Q: The target is a bacterial MerR family transcriptional regulator: MDTELIIFNEYCQKSHTDPTFIISLEEGGLIEIRTVDGERYLLASQLRELERYSHLYYDLSINIEGIDAIHHMLERMERLQQEVSFLRRQLRRFQTKDDFFQEEY

The starting nanobody, numbered sequentially, is: QVQLQESGGGLVQAGGSLRLSCAASGRTIRFYDVGWYRQAPGKERELVATIEKYGGTNYADSVRGRFTIARDNAKNTVYLQMNSLNPEDTAVYYCNARQETATTGKINDYWGQGTQVTVSS

Computed backbone of the complex, before any changes:
């Protein structure tokens, strides 16, 4: 059991979130709305990101297009950070490892 | 959920030009990466050109400098301008729209029915 589902309408009512906003996020590829037996669900694993998107939209007045652009930039930044980490590991192959043991004290 | 309809194909003499259109309906295409692919008889489908939702473009070596992909989100349409056509460009051209859901990684991948381009010498 890898995915907990939350009833779409119940989430919207409890969080006071406009269902149209969440549907627009799904159209933009920012979240997934899953339909099981005619009932719409949100994945519990998405709720942190959904809360972030809601903050951008309701509190900062950033539209769906802007939220998507922000997400794109953050993903690009994450990929660059991973590349830097990979390159640093490769560079350390050619360095002595005595520095690591000396840093303990 | 996205329907794609290609148009603009036809018969053209070598050295000529055509503009293909990929009109989307059902959803806005602005959130999709869009590609043009082609398949000649007896060959595998091959990538021709792509345009990312934020404007990056890529072209197969065989068409670079001759073909231009462009996006018009207001018309919900992606174009492929094909110049200096030669018989090797003869194929069925397919439009593809692809989106990966940010939170789950789900791939939403849609194809059009294709439009025939025939280049005679």
């Amino acid at each position: 059991m890898d995915t907990e589902l939350i009833i779409f309408n119940e989430y919207c009512q409890k969080s006071h979130t406009d269902p149209t906003f969440i549907i627009s996020l799904e159209e933009g590829g920012l979240i997934e709305i899953r339909t099981v037996d005619g009932e719409r669900y949100l994945l519990a694993s998405q709720l942190r990101e959904l809360e972030r998107y809601s903050h951008l939209y309701y509190d900062l007045s950033i539209n769906i297009e802007g939220i998507d652009a922000i997400h794109h930039m953050l993903e690009r930044m994450e990929r660059l950070q991973q590349e830097v980490s990979f390159l640093r590991r490769q560079l350390r192959r050619f360095q002595t490892k005595d520095d690591f043991f000396q840093e303990e004290y | 959920q996205v329907q794609l309809q290609e148009s603009g194909g036809g018969l053209v003499q070598a050295g000529g030009s055509l503009r293909l259109s990929c009109a989307a309906s059902g959803r806005t295409i602005r959130f999709y990466d869009v590609g043009w692919y082609r398949q000649a008889p007896g060959k595998e489908r091959e990538l021709v050109a792509t345009i990312e939702k934020y404007g990056g473009t890529n072209y197969a070596d065989s068409v670079r400098g001759r073909f231009t992909i462009a996006r018009d989100n207001a018309k919900n349409t992606v174009y492929l301008q094909m110049n200096s056509l030669n018989p090797e460009d003869t194929a069925v051209y397919y439009c593809n729209a692809r989106q990966e859901t940010a939170t789950t990684g789900k791939i939403n991948d849609y194809w059009g029915q294709g439009t025939q381009v025939t280049v005679s010498s």

A: All structures and binding effects here are computed and would need confirming by experiment.

Q: The first candidate puts asparagine in place of the binder's Tyr54 and arginine in place of Lys106. The tyrosine hydrogen-bonds to the target's Asp68 and Ala69 backbone and rests on His72, while the lysine lies against Glu32. Stronger binder or weaker?

A: Much weaker, by prediction, so the starting sequence remains the working design. No reliable binding arrangement emerges, and neither mutation can be blamed alone.

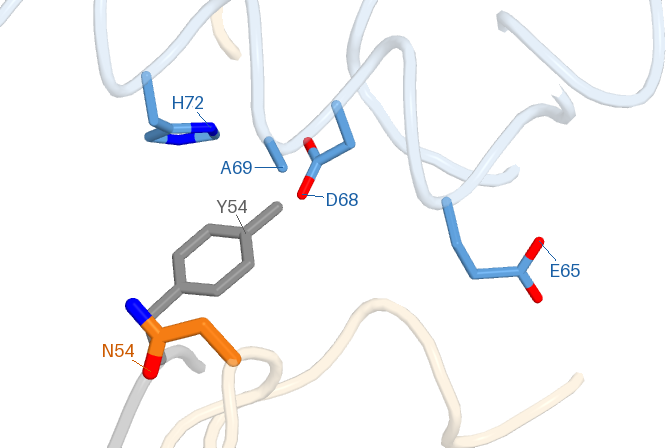
Asparagine (orange) in place of Tyr54 (gray), with the target's Asp68, Ala69 and His72 (blue). The close-ups each come from a single predicted structure, whose polar contacts are dashed; the text follows the consensus of the predictions, so the two can differ.

Q: In CDR1, Arg30 touches the target's Glu65, and Phe31 touches Gly28, Glu65 and Asp68. Does binding tighten with tyrosine in place of Arg30 and tryptophan in place of Phe31?

A: Yes, it is predicted to, and this becomes the working design. Tyr30 still meets Glu65, while Trp31 adds the target's Glu27 and Ile64, although the binder's Tyr54 lies less snugly on Asp68. The larger ring may cover this patch better, but the two mutations share the credit.

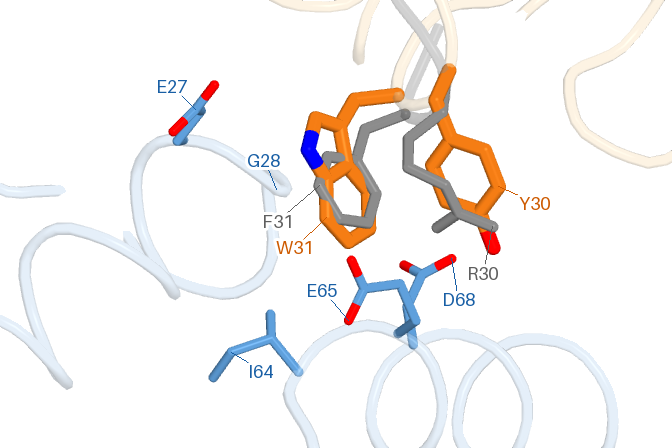
Tyrosine at 30 and tryptophan at 31, by the target's Glu27, Ile64 and Glu65.

Q: How does tyrosine in place of that broadly contacting Trp31, with glycine in place of the hydrogen-bonding Tyr54, rank against the working design?

A: The working design is predicted to bind far more strongly. Tyr31 misses the target's Ile64 and Glu65, and Gly54 makes no lasting contact. Shrinking both aromatics probably leaves too much surface uncovered.

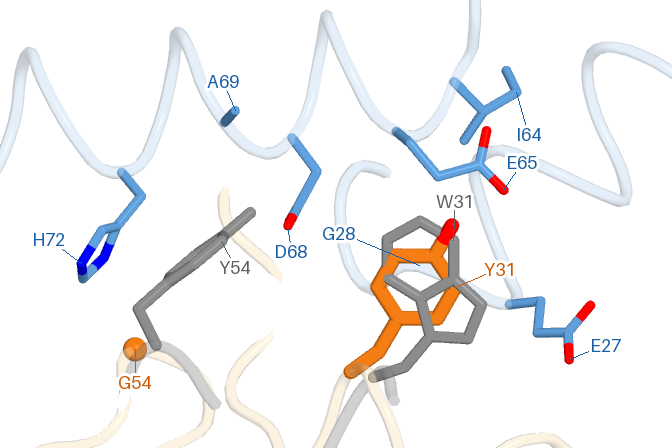
Tyrosine at 31 and glycine at 54, near the target's Ile64, Asp68 and His72.

Q: Thr28 grazes the target's Glu27, and Thr103 in CDR3 hydrogen-bonds to Gln46 and touches Glu49. Can I order isoleucine in place of Thr28 and alanine in place of Thr103 without losing binding?

A: No, predicted binding drops. Ile28 remains peripheral, and Ala103 only touches Gln46. Losing the hydroxyl's hydrogen bond is the likelier cause.

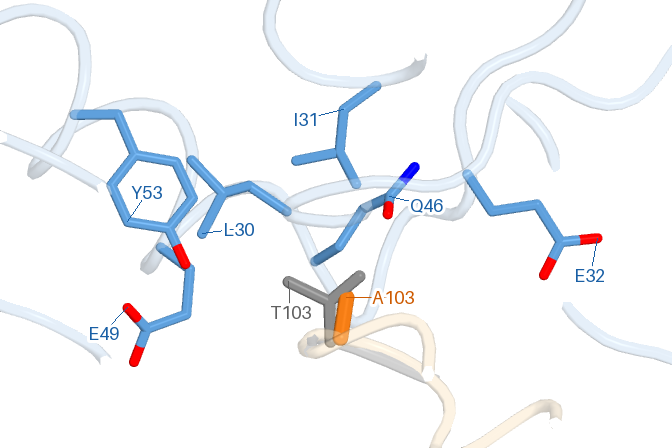
Alanine in place of Thr103, by the target's Gln46 and Glu49.

Q: Ala102 pairs backbones with the target's Gly29 and touches Leu30 and His71. Thr104 hydrogen-bonds to Glu32 and touches Gln46. How do leucine in place of Ala102 and valine in place of Thr104 alter recognition?

A: Modelled recognition worsens sharply. Leu102 keeps the backbone bond but trades His71 for Gln46 and Glu49, and Val104 loses its hold. The binder's Thr103 picks up Glu32, but Thr101 loses its contacts, suggesting the loop shifts.

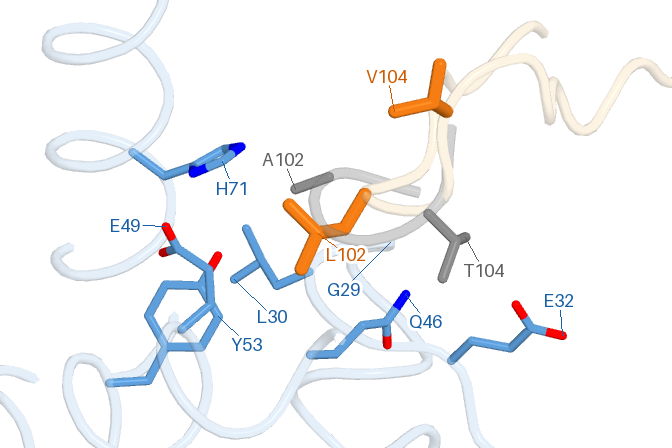
Leucine at 102 and valine at 104, near the target's Gly29, Glu32 and Gln46.

Q: In CDR2, Lys53 forms a salt bridge with the target's Asp68, which Tyr54 also binds. Which way does binding move with arginine in place of Lys53 and asparagine in place of Tyr54?

A: Steeply downward in the prediction. Arg53 preserves the bridge, but Asn54 holds nothing consistently, which points toward the missing ring.

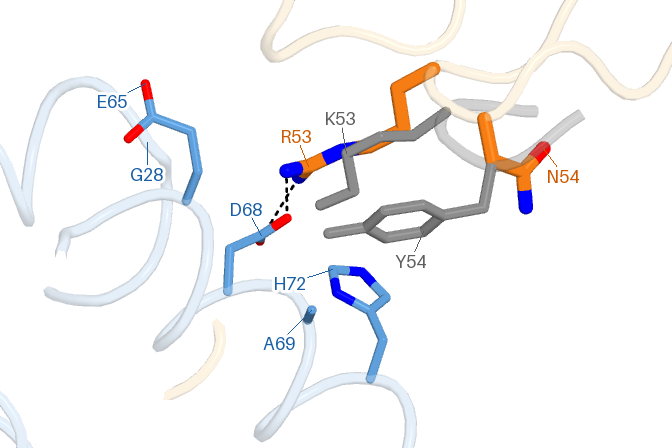
Arginine at 53 and asparagine at 54, by the target's Asp68, Ala69 and His72.

Q: Next come serine in place of Thr28, which skims the target's Glu27, and valine in place of Thr101, which rests on Ile31 and Glu32. Stronger or weaker?

A: Stronger, as computed, and both mutations enter the working design. Ser28 makes a backbone hydrogen bond to Glu27, and Val101 keeps the same neighbours. A nonpolar side chain may suit Ile31 better, though its effect is not isolated.

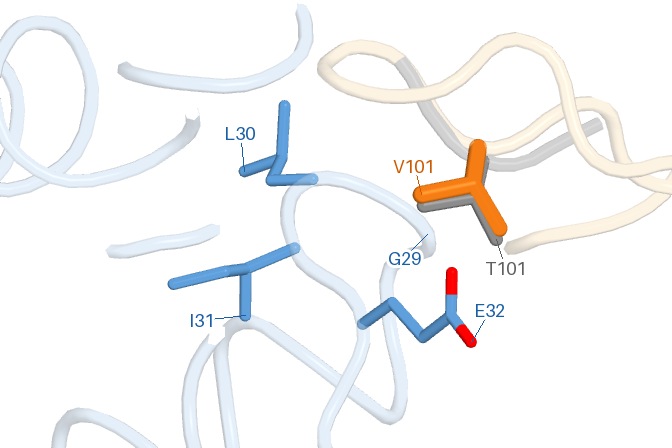
Valine in place of Thr101, against the target's Ile31 and Glu32.

Q: Trp31 spans the target from Glu27 to Asp68, whereas Tyr32 only brushes Glu27. Is binding tighter with histidine in place of Trp31 and glycine in place of Tyr32?

A: No, it is predicted to be far weaker, with no dependable placement on the target. Histidine offers less surface, and glycine may loosen the loop.

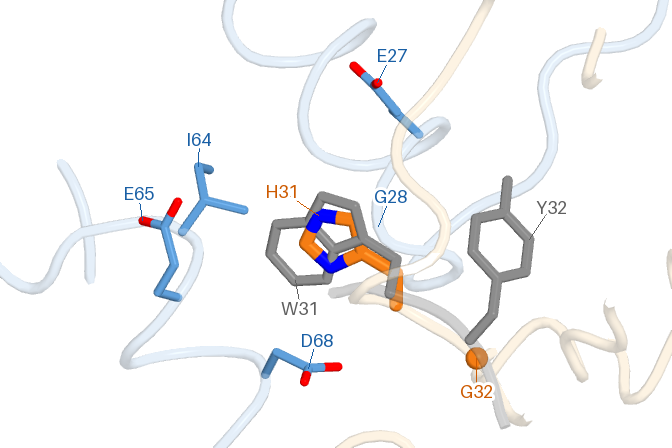
Histidine at 31 and glycine at 32, near the target's Glu27, Ile64 and Asp68.

Q: Arg27 forms a salt bridge with the target's Glu26, and Thr104 bonds to Glu32. How does lysine in place of Arg27, with glutamate in place of Thr104, rank?

A: The working design comes out stronger in the prediction. Lys27 keeps the charge but not the bridge, Glu104 disengages, and nearby binder residues lose contacts. Glu32 plausibly repels the new glutamate.

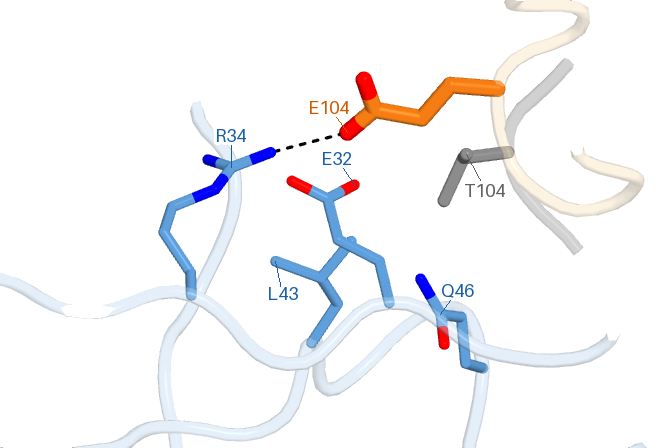
Glutamate in place of Thr104, near the target's Glu32 and Gln46.

Q: Can I safely order asparagine in place of Lys106, which only just reaches the target's Glu32?

A: Yes, predicted binding holds about steady, though the working design keeps lysine. Asn106 hydrogen-bonds to Glu32, perhaps merely exchanging one modest attraction for another.

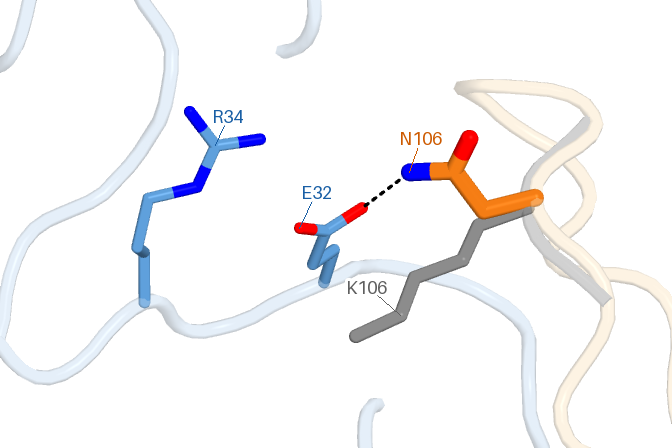
Asparagine in place of Lys106, by the target's Glu32 and Arg34.

Q: What happens to recognition with leucine in place of the wide-reaching Trp31 and lysine in place of Thr103, the partner of the target's Gln46?

A: It is predicted to worsen greatly. Leu31 touches only the target's Gly28. Lys103 gains a salt bridge to Glu49 but gives up Gln46, and the binder's Ser28 and Thr104 lose hydrogen bonds. One new charge pair apparently cannot repay all that.

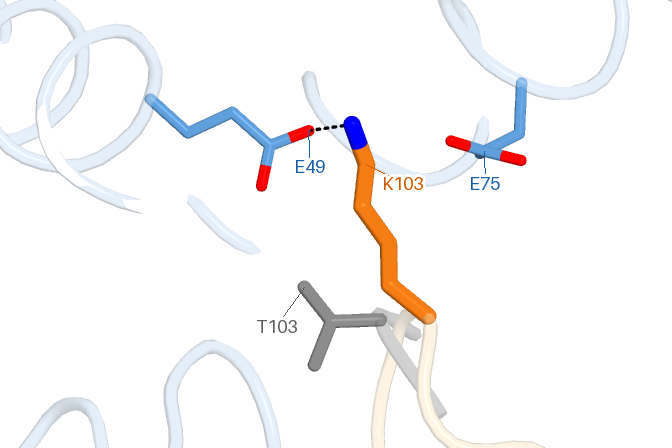
Lysine in place of Thr103 near the target's Glu49, with the old binder overlaid on the new pose.

Q: Arg27 pairs with the target's Glu26, and Gln99 bonds to the Glu27 backbone and touches Gly29. Where does binding go with proline in place of Arg27 and aspartate in place of Gln99?

A: Far downward, by prediction, and no convincing complex forms. Removing a positive charge and adding a negative one probably suits this acidic stretch poorly, and proline may also distort CDR1.

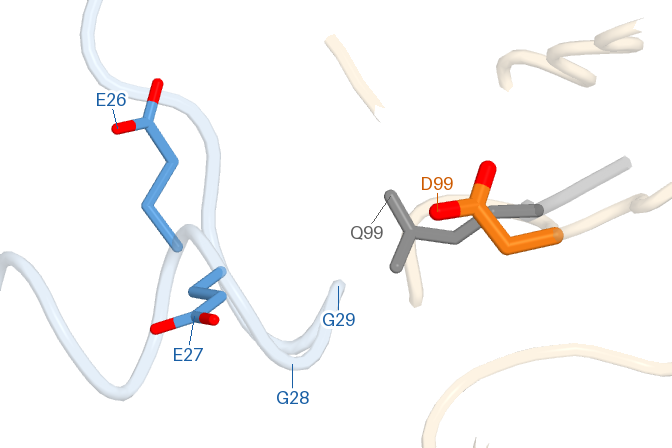
Aspartate in place of Gln99, near the target's Glu26, Glu27 and Gly29.

Q: Is the binder stronger or weaker with arginine in place of Ala102, which sits against the target's Gly29, Leu30 and His71?

A: Stronger, the prediction says, and this becomes the working design. Arg102 keeps those contacts and adds salt bridges to the target's Glu49 and Glu75, plus a hydrogen bond to its Tyr53. The long, positive side chain evidently reaches partners that alanine cannot.

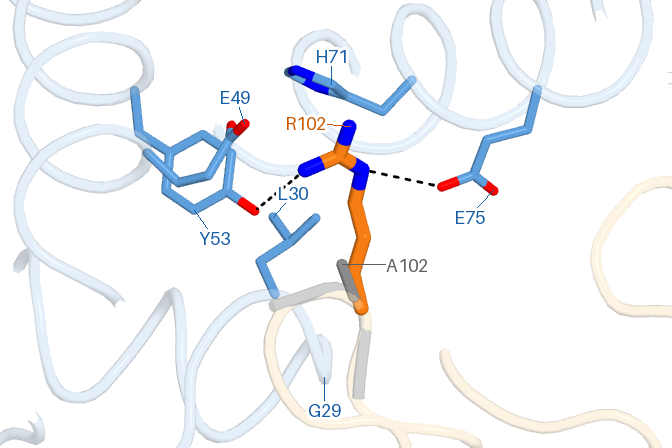
Arginine in place of Ala102, among the target's Glu49, Tyr53 and Glu75.

Q: Does aspartate in place of Tyr54, which engages the target's Asp68, Ala69 and His72, bind more tightly?

A: No, computed binding is weaker. Asp54 finds no stable partner, and Arg102 loses its bond to the target's Tyr53. This lone mutation supports tyrosine's importance, though repulsion from Asp68 may contribute.

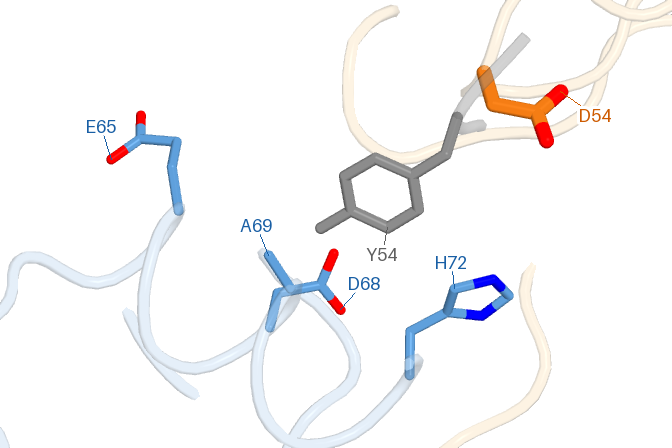
Aspartate in place of Tyr54, near the target's Asp68, Ala69 and His72.

Q: Ser28 makes a backbone bond to the target's Glu27. How does leucine in place of Ser28 rank?

A: They look equivalent in the prediction, and serine stays. The bond survives, suggesting the side chain matters little here.

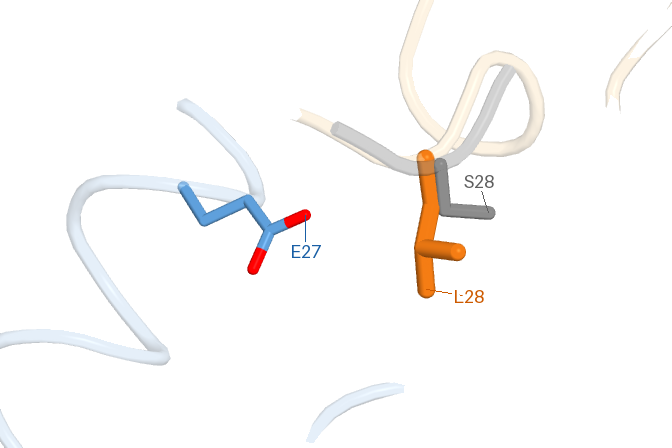
Leucine in place of Ser28, beside the target's Glu27.

Q: Arg102 bridges the target's Glu49 and Glu75, and Lys106 touches Glu32. Can I order tyrosine in place of Arg102 and glutamate in place of Lys106 without losing binding?

A: No, a large drop is expected. Tyr102 hydrogen-bonds to the target's Asp68 but forfeits both bridges. Glu106 puts like charge beside Glu32, and the binder's Val101 and Thr104 let go of that residue. Both charge changes probably hurt.

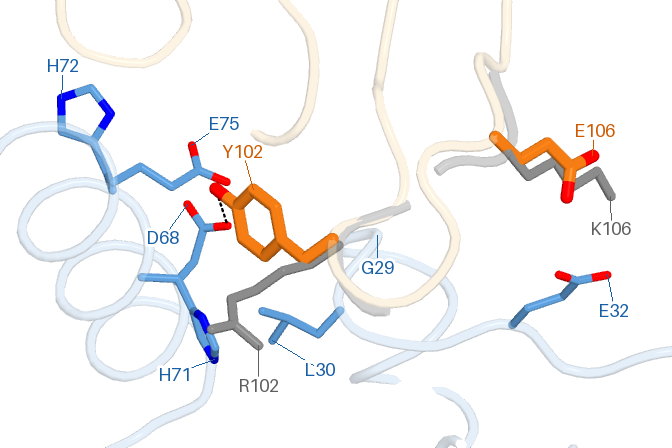
Tyrosine at 102 and glutamate at 106, near the target's Glu32, Asp68 and Glu75.

Q: Lys53 and Tyr54 both bond to the target's Asp68. How does recognition change with tyrosine in place of Lys53 and phenylalanine in place of Tyr54?

A: Predicted recognition worsens greatly. The binder's new Tyr53 offers Asp68 a hydrogen bond instead of a salt bridge. Phe54 still rests on Ala69 and His72 but loses both hydrogen bonds, and Arg102 swaps the target's Glu49 and Tyr53 for Asp68. Ring contact alone seems insufficient.

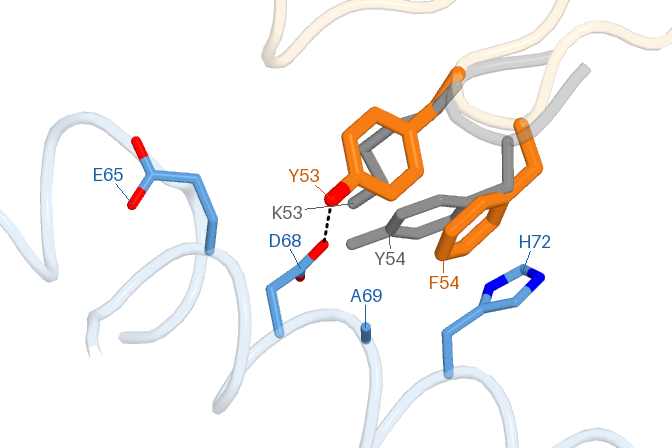
Tyrosine at 53 and phenylalanine at 54, by the target's Asp68, Ala69 and His72.

Q: Which design is best overall?

A: The one carrying Ser28, Tyr30, Trp31, Val101 and Arg102. Its interface is modelled confidently, and it is predicted to bind far better than the start: QVQLQESGGGLVQAGGSLRLSCAASGRSIYWYDVGWYRQAPGKERELVATIEKYGGTNYADSVRGRFTIARDNAKNTVYLQMNSLNPEDTAVYYCNARQEVRTTGKINDYWGQGTQVTVSS

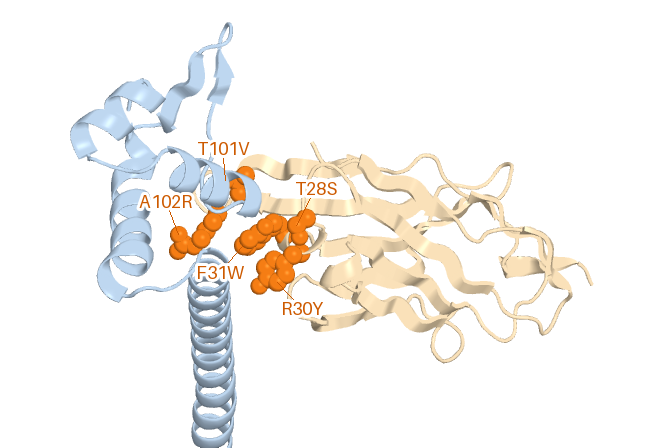
The final complex, with the target pale blue, the binder pale orange and the changed side chains as orange spheres.

Q: What does this target want from a binder?

A: The predictions favor positive charges and hydrogen-bond donors facing its acidic surface. On the binder, that means Arg102 toward Glu49 and Glu75, Lys53 toward Asp68, Arg27 toward Glu26, and Gln99 toward the Glu27 backbone. They favor large aromatics too: Trp31 across Gly28, Ile64 and Glu65, and Tyr54, with its hydroxyl, along Asp68 to His72. Small hydroxyl side chains at binder positions 103 and 104 suit Gln46 and Glu32. Position 28 is tolerant, and 106 accepts asparagine.

Avoid shrinking the aromatics at 31 and 54, removing those hydroxyls, or placing acids at 54, 99, 104 or 106. Most of these lessons come from paired mutations, so the clearest predicted preferences are for Arg102 and Tyr54.